Nanobody variants against a Flavobacteriia signal transducing protein

Our target is a signal transducing protein from Flavobacteriia, possibly a single domain of it: MKKEHENLKFVTLETFSNLWTAEVVKNRLMEEGIRAHIANPYVNYSFGPTVLEGFRLQVEQDQFLKALNIYKNTLQD

Our starting binder is this nanobody, numbered sequentially along the chain: QLQLVESGGGLVQAGGSMRLSCAASRNIDYYILGWHRQAPGKQRELVAKIGSVLAMYADSVKGRFTISRDNTKNTVYLQMNSLKVEDTAVYYCAAHDYNVSEDYWGQGTQVTVSS

The predicted pose of the binder on its target:
């Protein structure tokens, strides 16, 4: 937990068009010990020339696969 | 440097189906992936995008097109059904890396829908 963690990197697991859905998934991840955040620089929700944004659920890179499995199981609820 | 290569385009009759593939040169787990298209004389437009699970579609293709990804093969797909002449365009695969604010684009594959 020393130098290899000084530059912790968050990566995007998913983008959501709805903040409530993003918050539900984030809370499930945090209950399982995942460091998770919602990044939302404000964005178009339409498919205009500005691509992409939305509520970005981000997790620590080292926890990505664990987070992905939890996320998929949450969707099956 | 992420490289994207599209394949699967060609000529198809209206009402037909076609599947595009996009092979990535590196792992794509952390990317938001998408397909865009550009018809002659028009601006490039987003057709579909996909995160780890969720997909979003342009209204003009909802119900007809399906985007998917296979991270074990570093590949993203676009299944196009019920094709219309209006779907004629060059289709581009794209990936967005939020960590460096970079977009990566393929060279495009022509899709031509004949009546």
């Amino acid at each position: 937990m020393k130098k290899e963690h000084e530059n912790l990197k968050f990566v995007t697991l998913e983008t959501f068009s709805n903040l409530w859905t993003a918050e539900v998934v984030k809370n499930r991840l945090m209950e399982e010990g995942i460091r998770a955040h919602i990044a939302n620089p404000y964005v178009n929700y339409s498919f205009g020339p500005t691509v992409l944004e939305g509520f970005r659920l981000q997790v620590e890179q080292d926890q990505f696969l664990k987070a992905l499995n939890i996320y998929k199981n949450t969707l099956q609820d | 440097q992420l490289q994207l290569v599209e394949s699967g385009g060609g000529l198809v009759q209206a009402g037909g189906s076609m599947r595009l593939s996009c092979a990535a040169s590196r792992n794509i787990d952390y990317y938001i992936l998408g397909w865009h298209r550009q018809a002659p004389g028009k601006q490039r437009e987003l057709v579909a995008k996909i995160g780890s699970v969720l997909a979003m579609y342009a209204d003009s293709v909802k119900g007809r097109f399906t985007i998917s990804r296979d991270n074990t093969k570093n590949t993203v797909y676009l299944q196009m059904n019920s094709l219309k002449v209006e779907d004629t365009a060059v289709y581009y695969c794209a990936a967005h890396d939020y960590n460096v604010s970079e977009d990566y684009w393929g060279q495009g594959t022509q899709v031509t829908v004949s009546s």

Every structure and outcome here is a computed prediction, untested by experiment.

1. The starting binder is our first template, and we give it V53G, M56E and Y98F. Val53 rests against the target's helix at Tyr71, Lys72 and Leu75, Met56 against target Phe47, and Tyr98 against target Thr12 and Arg56. Once these mutations are introduced, predicted binding weakens. No reliable pose emerges; lost hydrophobic packing is plausible, but we cannot single out one mutation.

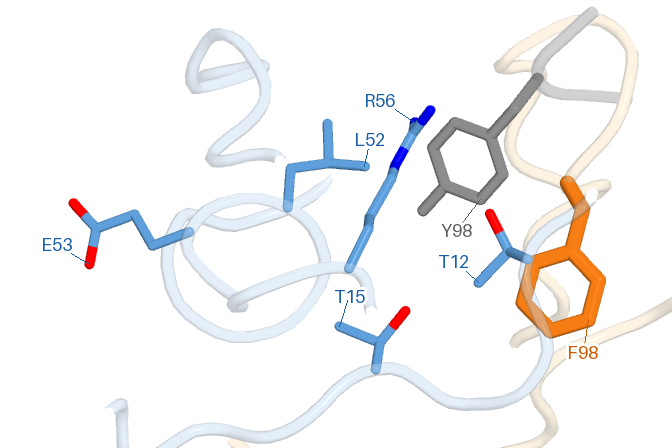
Y98F beside target Thr12 and Arg56, with the old side chain gray, the new one orange and target residues blue. Here and below, any dashes link polar atoms that lie close in one sampled model; the text follows the consensus of the predictions, so the two can differ.

2. Next comes Y30W in CDR1, where Tyr30 lies against target Val11, Gln61 and Phe64. Applied to this binder, the mutation is predicted to benefit binding, and the variant becomes the template. Trp30 meets the same residues, and its larger ring probably covers this largely nonpolar patch better. Elsewhere, binder His36 and His96 gain contact with target Phe47.

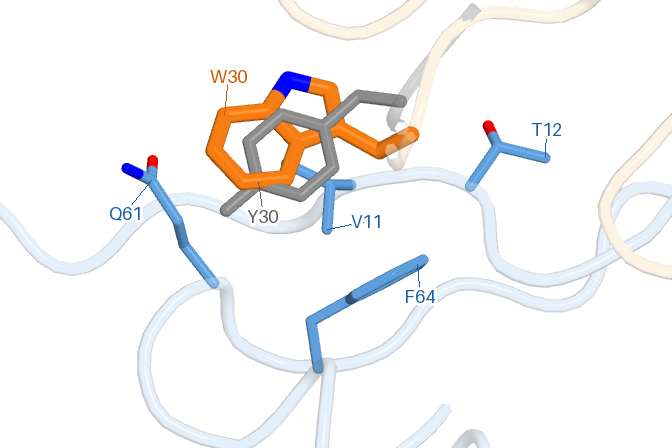
Y30W beside target Val11, Gln61 and Phe64.

3. Y98V changes a CDR3 tyrosine that now leans on target Glu53 and Arg56. The prediction for this entry is a regression from the template. The binder cannot be placed with confidence, so we can only suspect that a short, branched valine lacks the ring's reach.

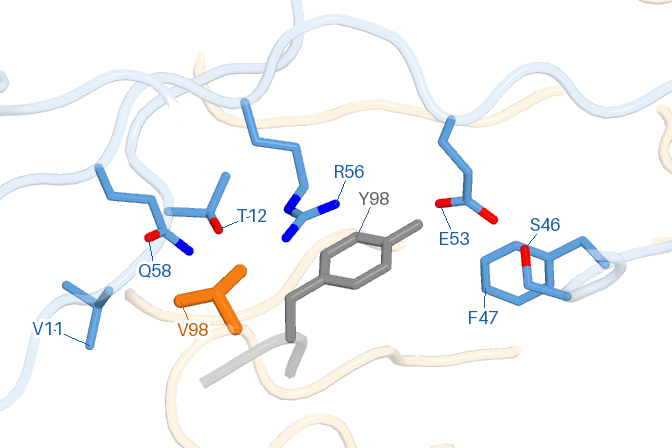
Y98V, laid onto the template's pose, near target Glu53 and Arg56.

4. In CDR2 we turn to S52W. Ser52 hydrogen-bonds to the backbone of target Leu13 through both its own backbone and its hydroxyl. Against the template, the mutation is predicted to leave a far poorer binder. There is no dependable pose, but tryptophan lacks the hydroxyl and may be too bulky so close to the target's strand.

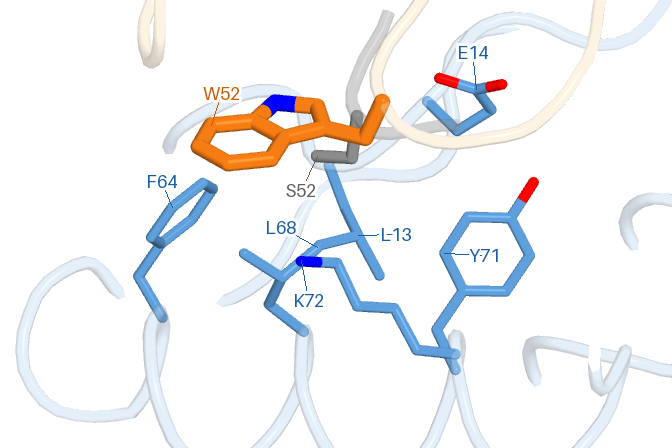
S52W near target Leu13, Glu14, Phe64 and Leu68.

5. Now take S52F, V53L and L54N together. Ser52 bonds to target Leu13, while the backbones of Val53 and Leu54 bond to target Glu14. Val53 also touches the target's helix, and Leu54 covers target Glu14 and Phe16. In this variant, modelled binding is far weaker than in the template. The pose is uncertain; the mutations may jointly spoil CDR2's fit along the strand.

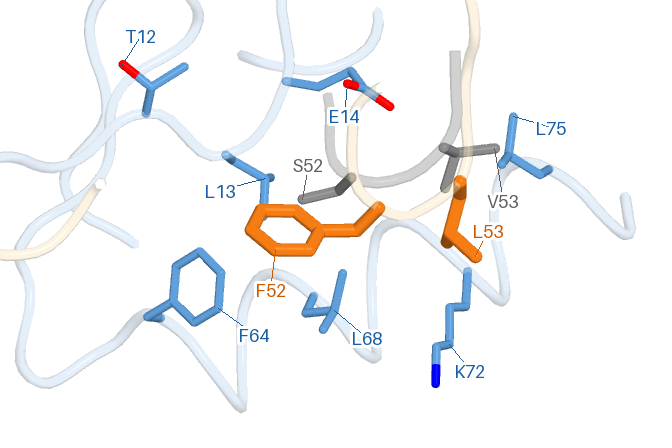
V53L and S52F near target Leu13, Glu14, Lys72 and Leu75.

6. This variant combines G51A, S52G and V53L. Gly51 only grazes target Glu14, Ser52 bonds to target Leu13, and Val53 sits against the target's helix. The binder bearing all three is predicted to fall far short of the template. No trustworthy pose shows why, and the missing serine hydroxyl is just one candidate.

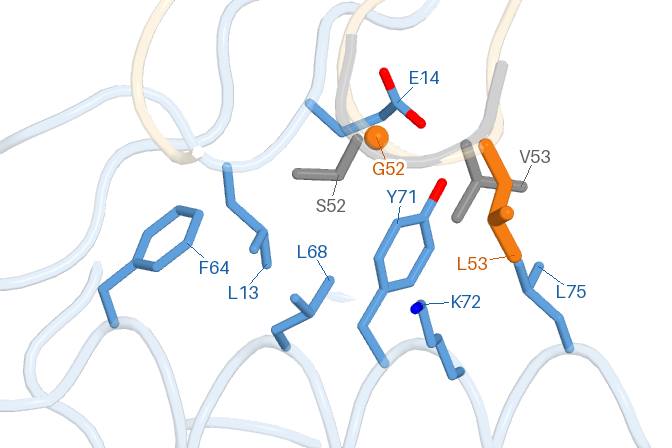
V53L and S52G, laid onto the template's pose, near target Leu13, Glu14 and Tyr71.

7. Here we have W30Y, I32L and S101N. Trp30 covers target Val11, Gln61 and Phe64, Ile32 touches target Thr12, and Ser101 has no steady partner. Once these are introduced, the binder is predicted to bind more tightly, and it becomes the template. Tyr30 keeps the same patch, Leu32 reaches target Phe47, Asn101 brushes target Tyr45 and Arg56, and binder Tyr98 regains target Thr12. Since tryptophan was preferred at position 30 earlier, the gain probably comes from one or both of the other mutations.

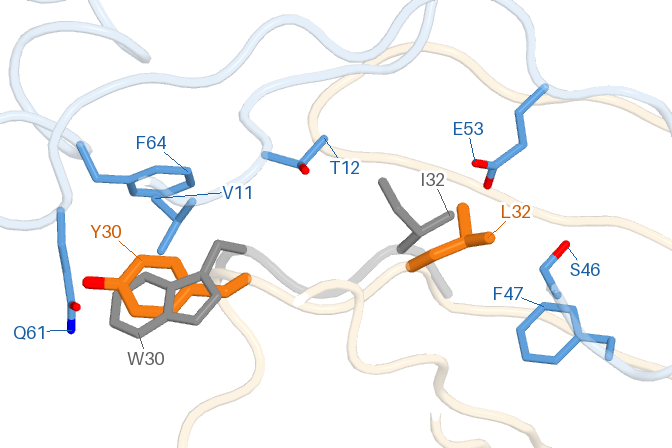
W30Y and I32L with target Val11, Thr12, Phe47 and Phe64.

8. Now consider S52G alone. Ser52 offers its hydroxyl to the backbone of target Leu13 and its own backbone to target Glu14. Applied to this binder, the mutation is predicted to be highly detrimental. Gly52 still bonds to both residues through its backbone, which suggests that the cost lies in the missing hydroxyl, perhaps along with added flexibility.

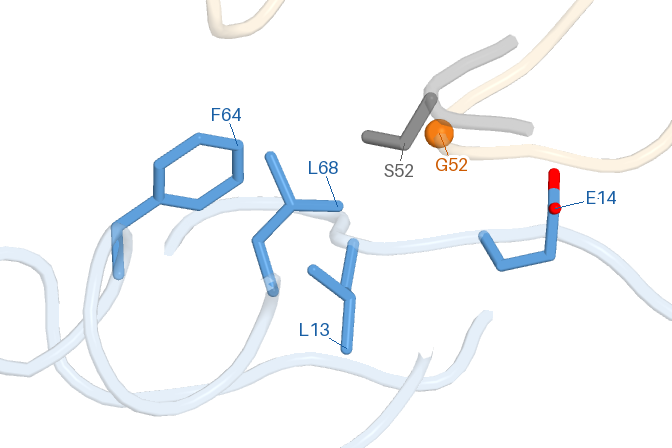
S52G beside target Leu13 and Glu14.

9. S52T replaces that same serine, with its bonds to target Leu13 and Glu14. For this entry, the prediction is essentially no change, and the template keeps serine. Thr52 preserves both bonds, adds another to target Glu14, and touches target Phe64 and Leu68. Keeping the hydroxyl seems to be what counts; the extra contacts bring no evident gain.

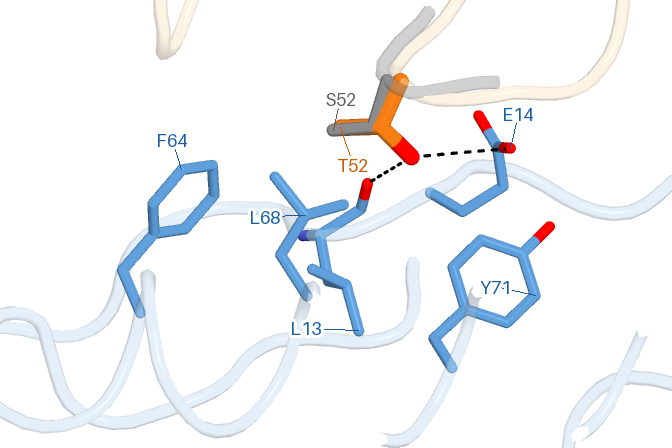
S52T with target Leu13, Glu14, Phe64 and Leu68.

10. We move to CDR3 for D103L. Asp103 lies against target Phe47 and hydrogen-bonds to its backbone. Against the template, this is predicted to leave a much poorer binder. Leu103 still touches that phenylalanine, but its side chain cannot make the bond. That is the likely cost, despite a new bond from binder Tyr30 to target Gln61.

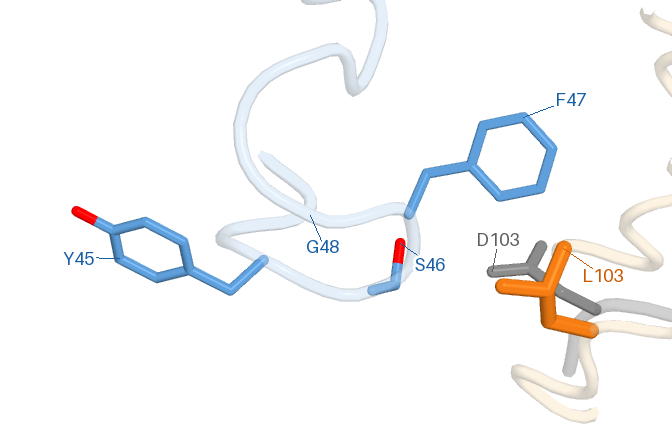
D103L beside target Ser46, Phe47 and Gly48.

11. Y30N swaps the ring lying on target Val11, Gln61 and Phe64 for an amide. In this variant, computed binding is far weaker than in the template. We get no reliable pose, but a small polar side chain presumably cannot cover the patch as an aromatic ring does.

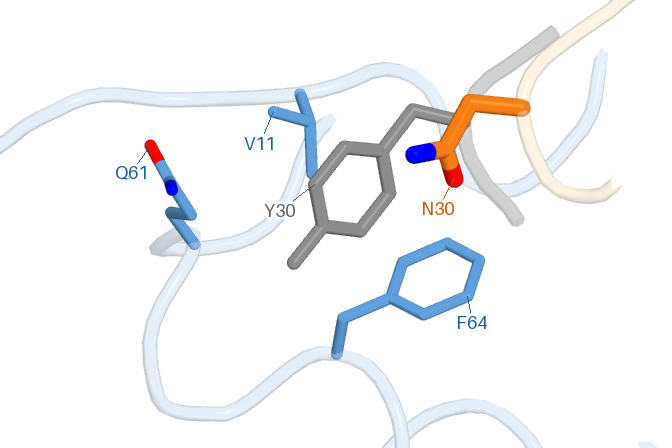
Y30N with target Val11, Gln61 and Phe64.

12. H96N alters a CDR3 histidine nestled against the target's loop at Tyr45, Ser46 and Phe47. The binder bearing it is expected to underperform the template by a wide margin. Asn96 keeps only a glancing contact with target Phe47, so the ring appears to fill space that the smaller amide leaves open.

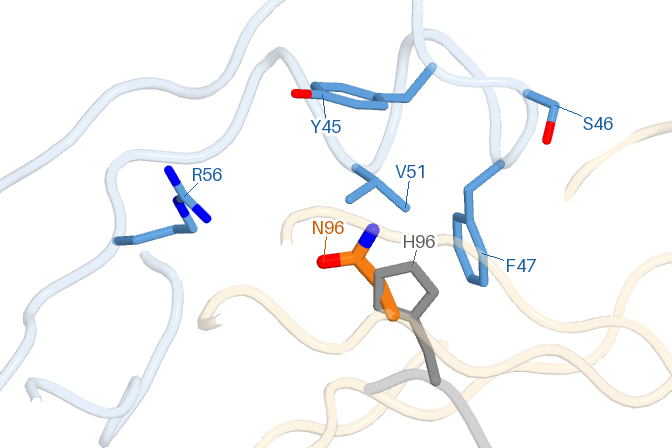
H96N beside target Tyr45, Ser46 and Phe47.

13. With Y98N, we replace a tyrosine that rests on target Thr12 and Arg56 and hydrogen-bonds to target Thr15. Once it is introduced, the nanobody becomes a weaker binder in the model. Asn98 bonds to target Thr12 and still touches Arg56, but apparently this does not make up for the ring and its bond to Thr15.

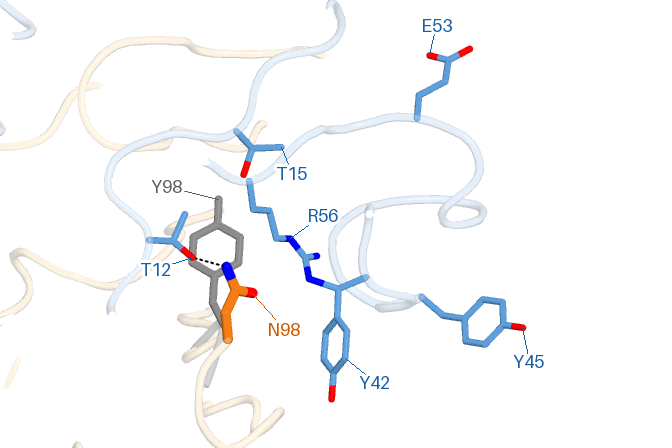
Y98N near target Thr12, Thr15 and Arg56.

14. We return to Y30W, now alongside binder Leu32 and Asn101, with Tyr30 still on target Val11, Gln61 and Phe64. Applied to this binder, the mutation is predicted to be strongly beneficial, and we carry it into the template. Trp30 has the same partners, again suggesting fuller coverage. Elsewhere, binder Lys49 meets target Phe47, binder Tyr98 meets target Tyr45, and binder His96 bonds to the backbone of target Ser46.

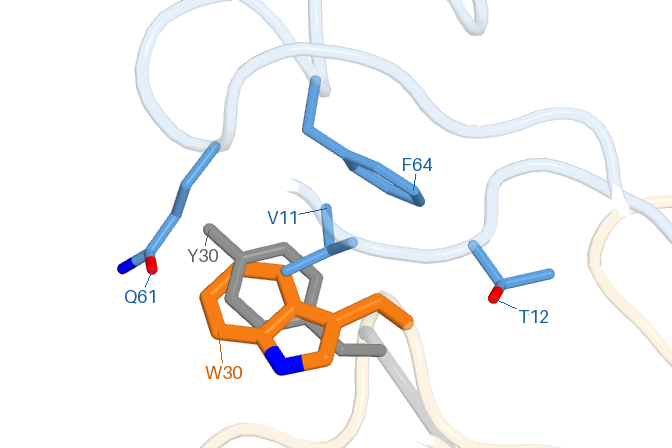
Y30W with target Val11, Thr12, Gln61 and Phe64.

15. S52P, L54H and D103E arrive together. Ser52 bonds to target Leu13 and Glu14, Leu54 covers target Glu14 and Phe16, and Asp103 touches target Phe47 while bonding to the backbone of target Gly48. This entry is a large predicted regression from the template, with no settled pose. Proline removes the hydroxyl and constrains the backbone, though either companion mutation could also contribute.

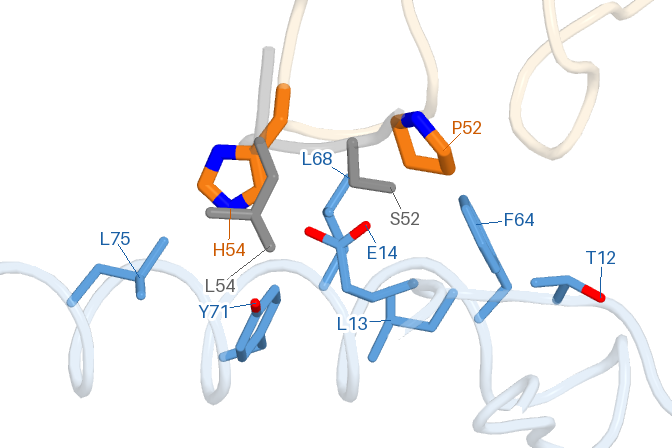
S52P and L54H near target Leu13, Glu14 and Tyr71.

16. D103I changes only the aspartate that meets target Phe47 and Gly48. Against the template, it is predicted to leave a far poorer binder. Ile103 contacts target Ser46 and Phe47 without the hydrogen bond. Binder Tyr98 gains a bond to target Glu53, but binder His96, Leu32 and Leu46 lose their respective links to target Ser46, Leu52 and Thr50. As with leucine, nonpolar contact seems no substitute for bonding to this loop's backbone.

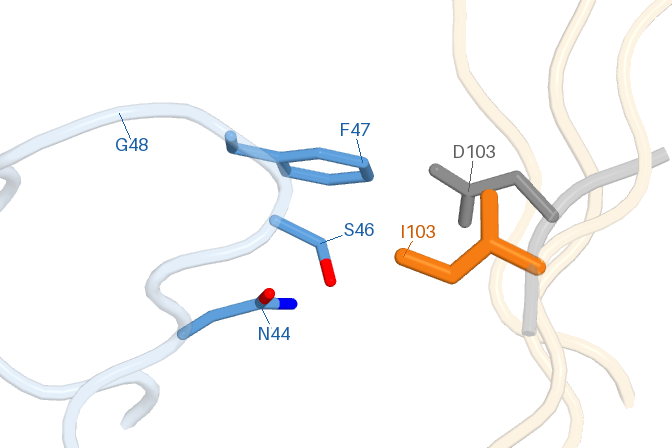
D103I beside target Ser46, Phe47 and Gly48.

17. L54Q replaces the leucine lying across target Glu14 and Phe16. In this variant, predicted binding is much weaker than in the template. Gln54 keeps its contacts with target Glu14 and bonds to target Tyr71, but leaves Phe16. Contacts also rearrange elsewhere, with binder His36 losing its bond to the backbone of target Phe47. The lost hydrophobic cover is a likely cause.

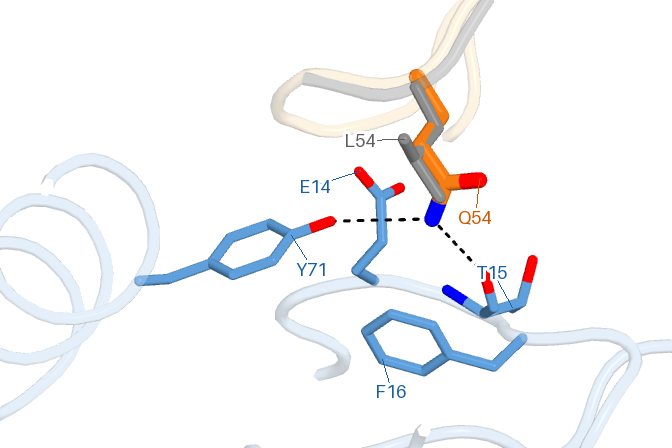
L54Q with target Glu14, Phe16 and Tyr71.

18. H96S shortens the histidine that now bonds to the backbone of target Ser46 and presses on target Phe47 and Leu52. The binder bearing it is predicted to perform far below the template. Ser96 holds no lasting contact, the pose shifts, binder Leu32 leaves target Phe47 and Leu52, and binder His36 loses its bond to target Phe47. His96 probably helps seat this loop against the binder.

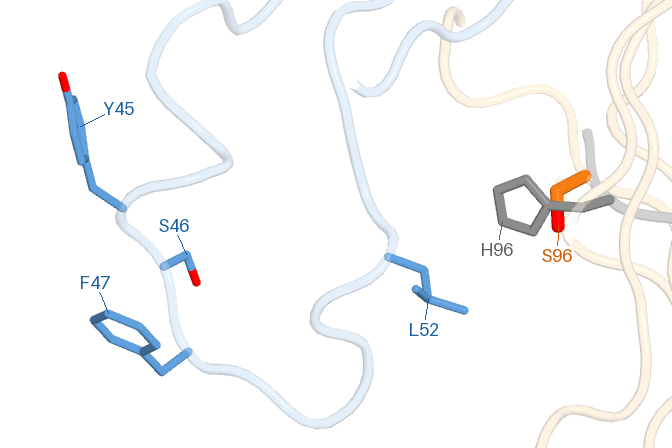
H96S near target Ser46, Phe47 and Leu52.

The best design overall is variant 14, which differs from the start by Y30W, I32L and S101N. It is predicted to bind far better than the start, with a confidently modelled interface.

Here is its sequence: QLQLVESGGGLVQAGGSMRLSCAASRNIDWYLLGWHRQAPGKQRELVAKIGSVLAMYADSVKGRFTISRDNTKNTVYLQMNSLKVEDTAVYYCAAHDYNVNEDYWGQGTQVTVSS

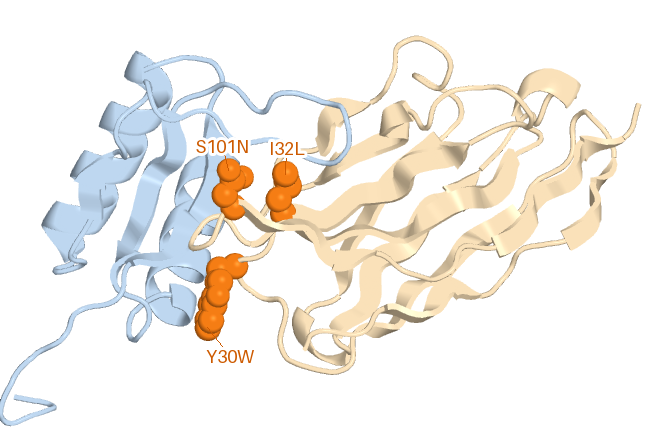
The whole final complex, with the target pale blue, the binder pale orange and the side chains changed by Y30W, I32L and S101N as orange spheres.

So what does this target want? On its Val11, Gln61 and Phe64 patch, the predictions favor a large aromatic residue at binder position 30, with tryptophan ahead of tyrosine. Along its strand from Leu13 to Phe16, they favor a small hydroxyl-bearing residue at binder position 52, serine or threonine, and a hydrophobic leucine at 54. Binder Val53 meets the target's helix, though it is never varied alone.

Around the target's Phe47 loop, the predictions favor histidine at binder position 96 and an aspartate at 103 that can bond to the loop's backbone, with tyrosine at 98 reaching across to the neighbouring strands. Binder Leu32 and Asn101 are supported only as a pair. The changes to avoid, by these predictions, are smaller side chains in place of the rings at 30, 96 and 98, glycine or bulk at 52, a polar replacement at 54, and a hydrophobic one at 103.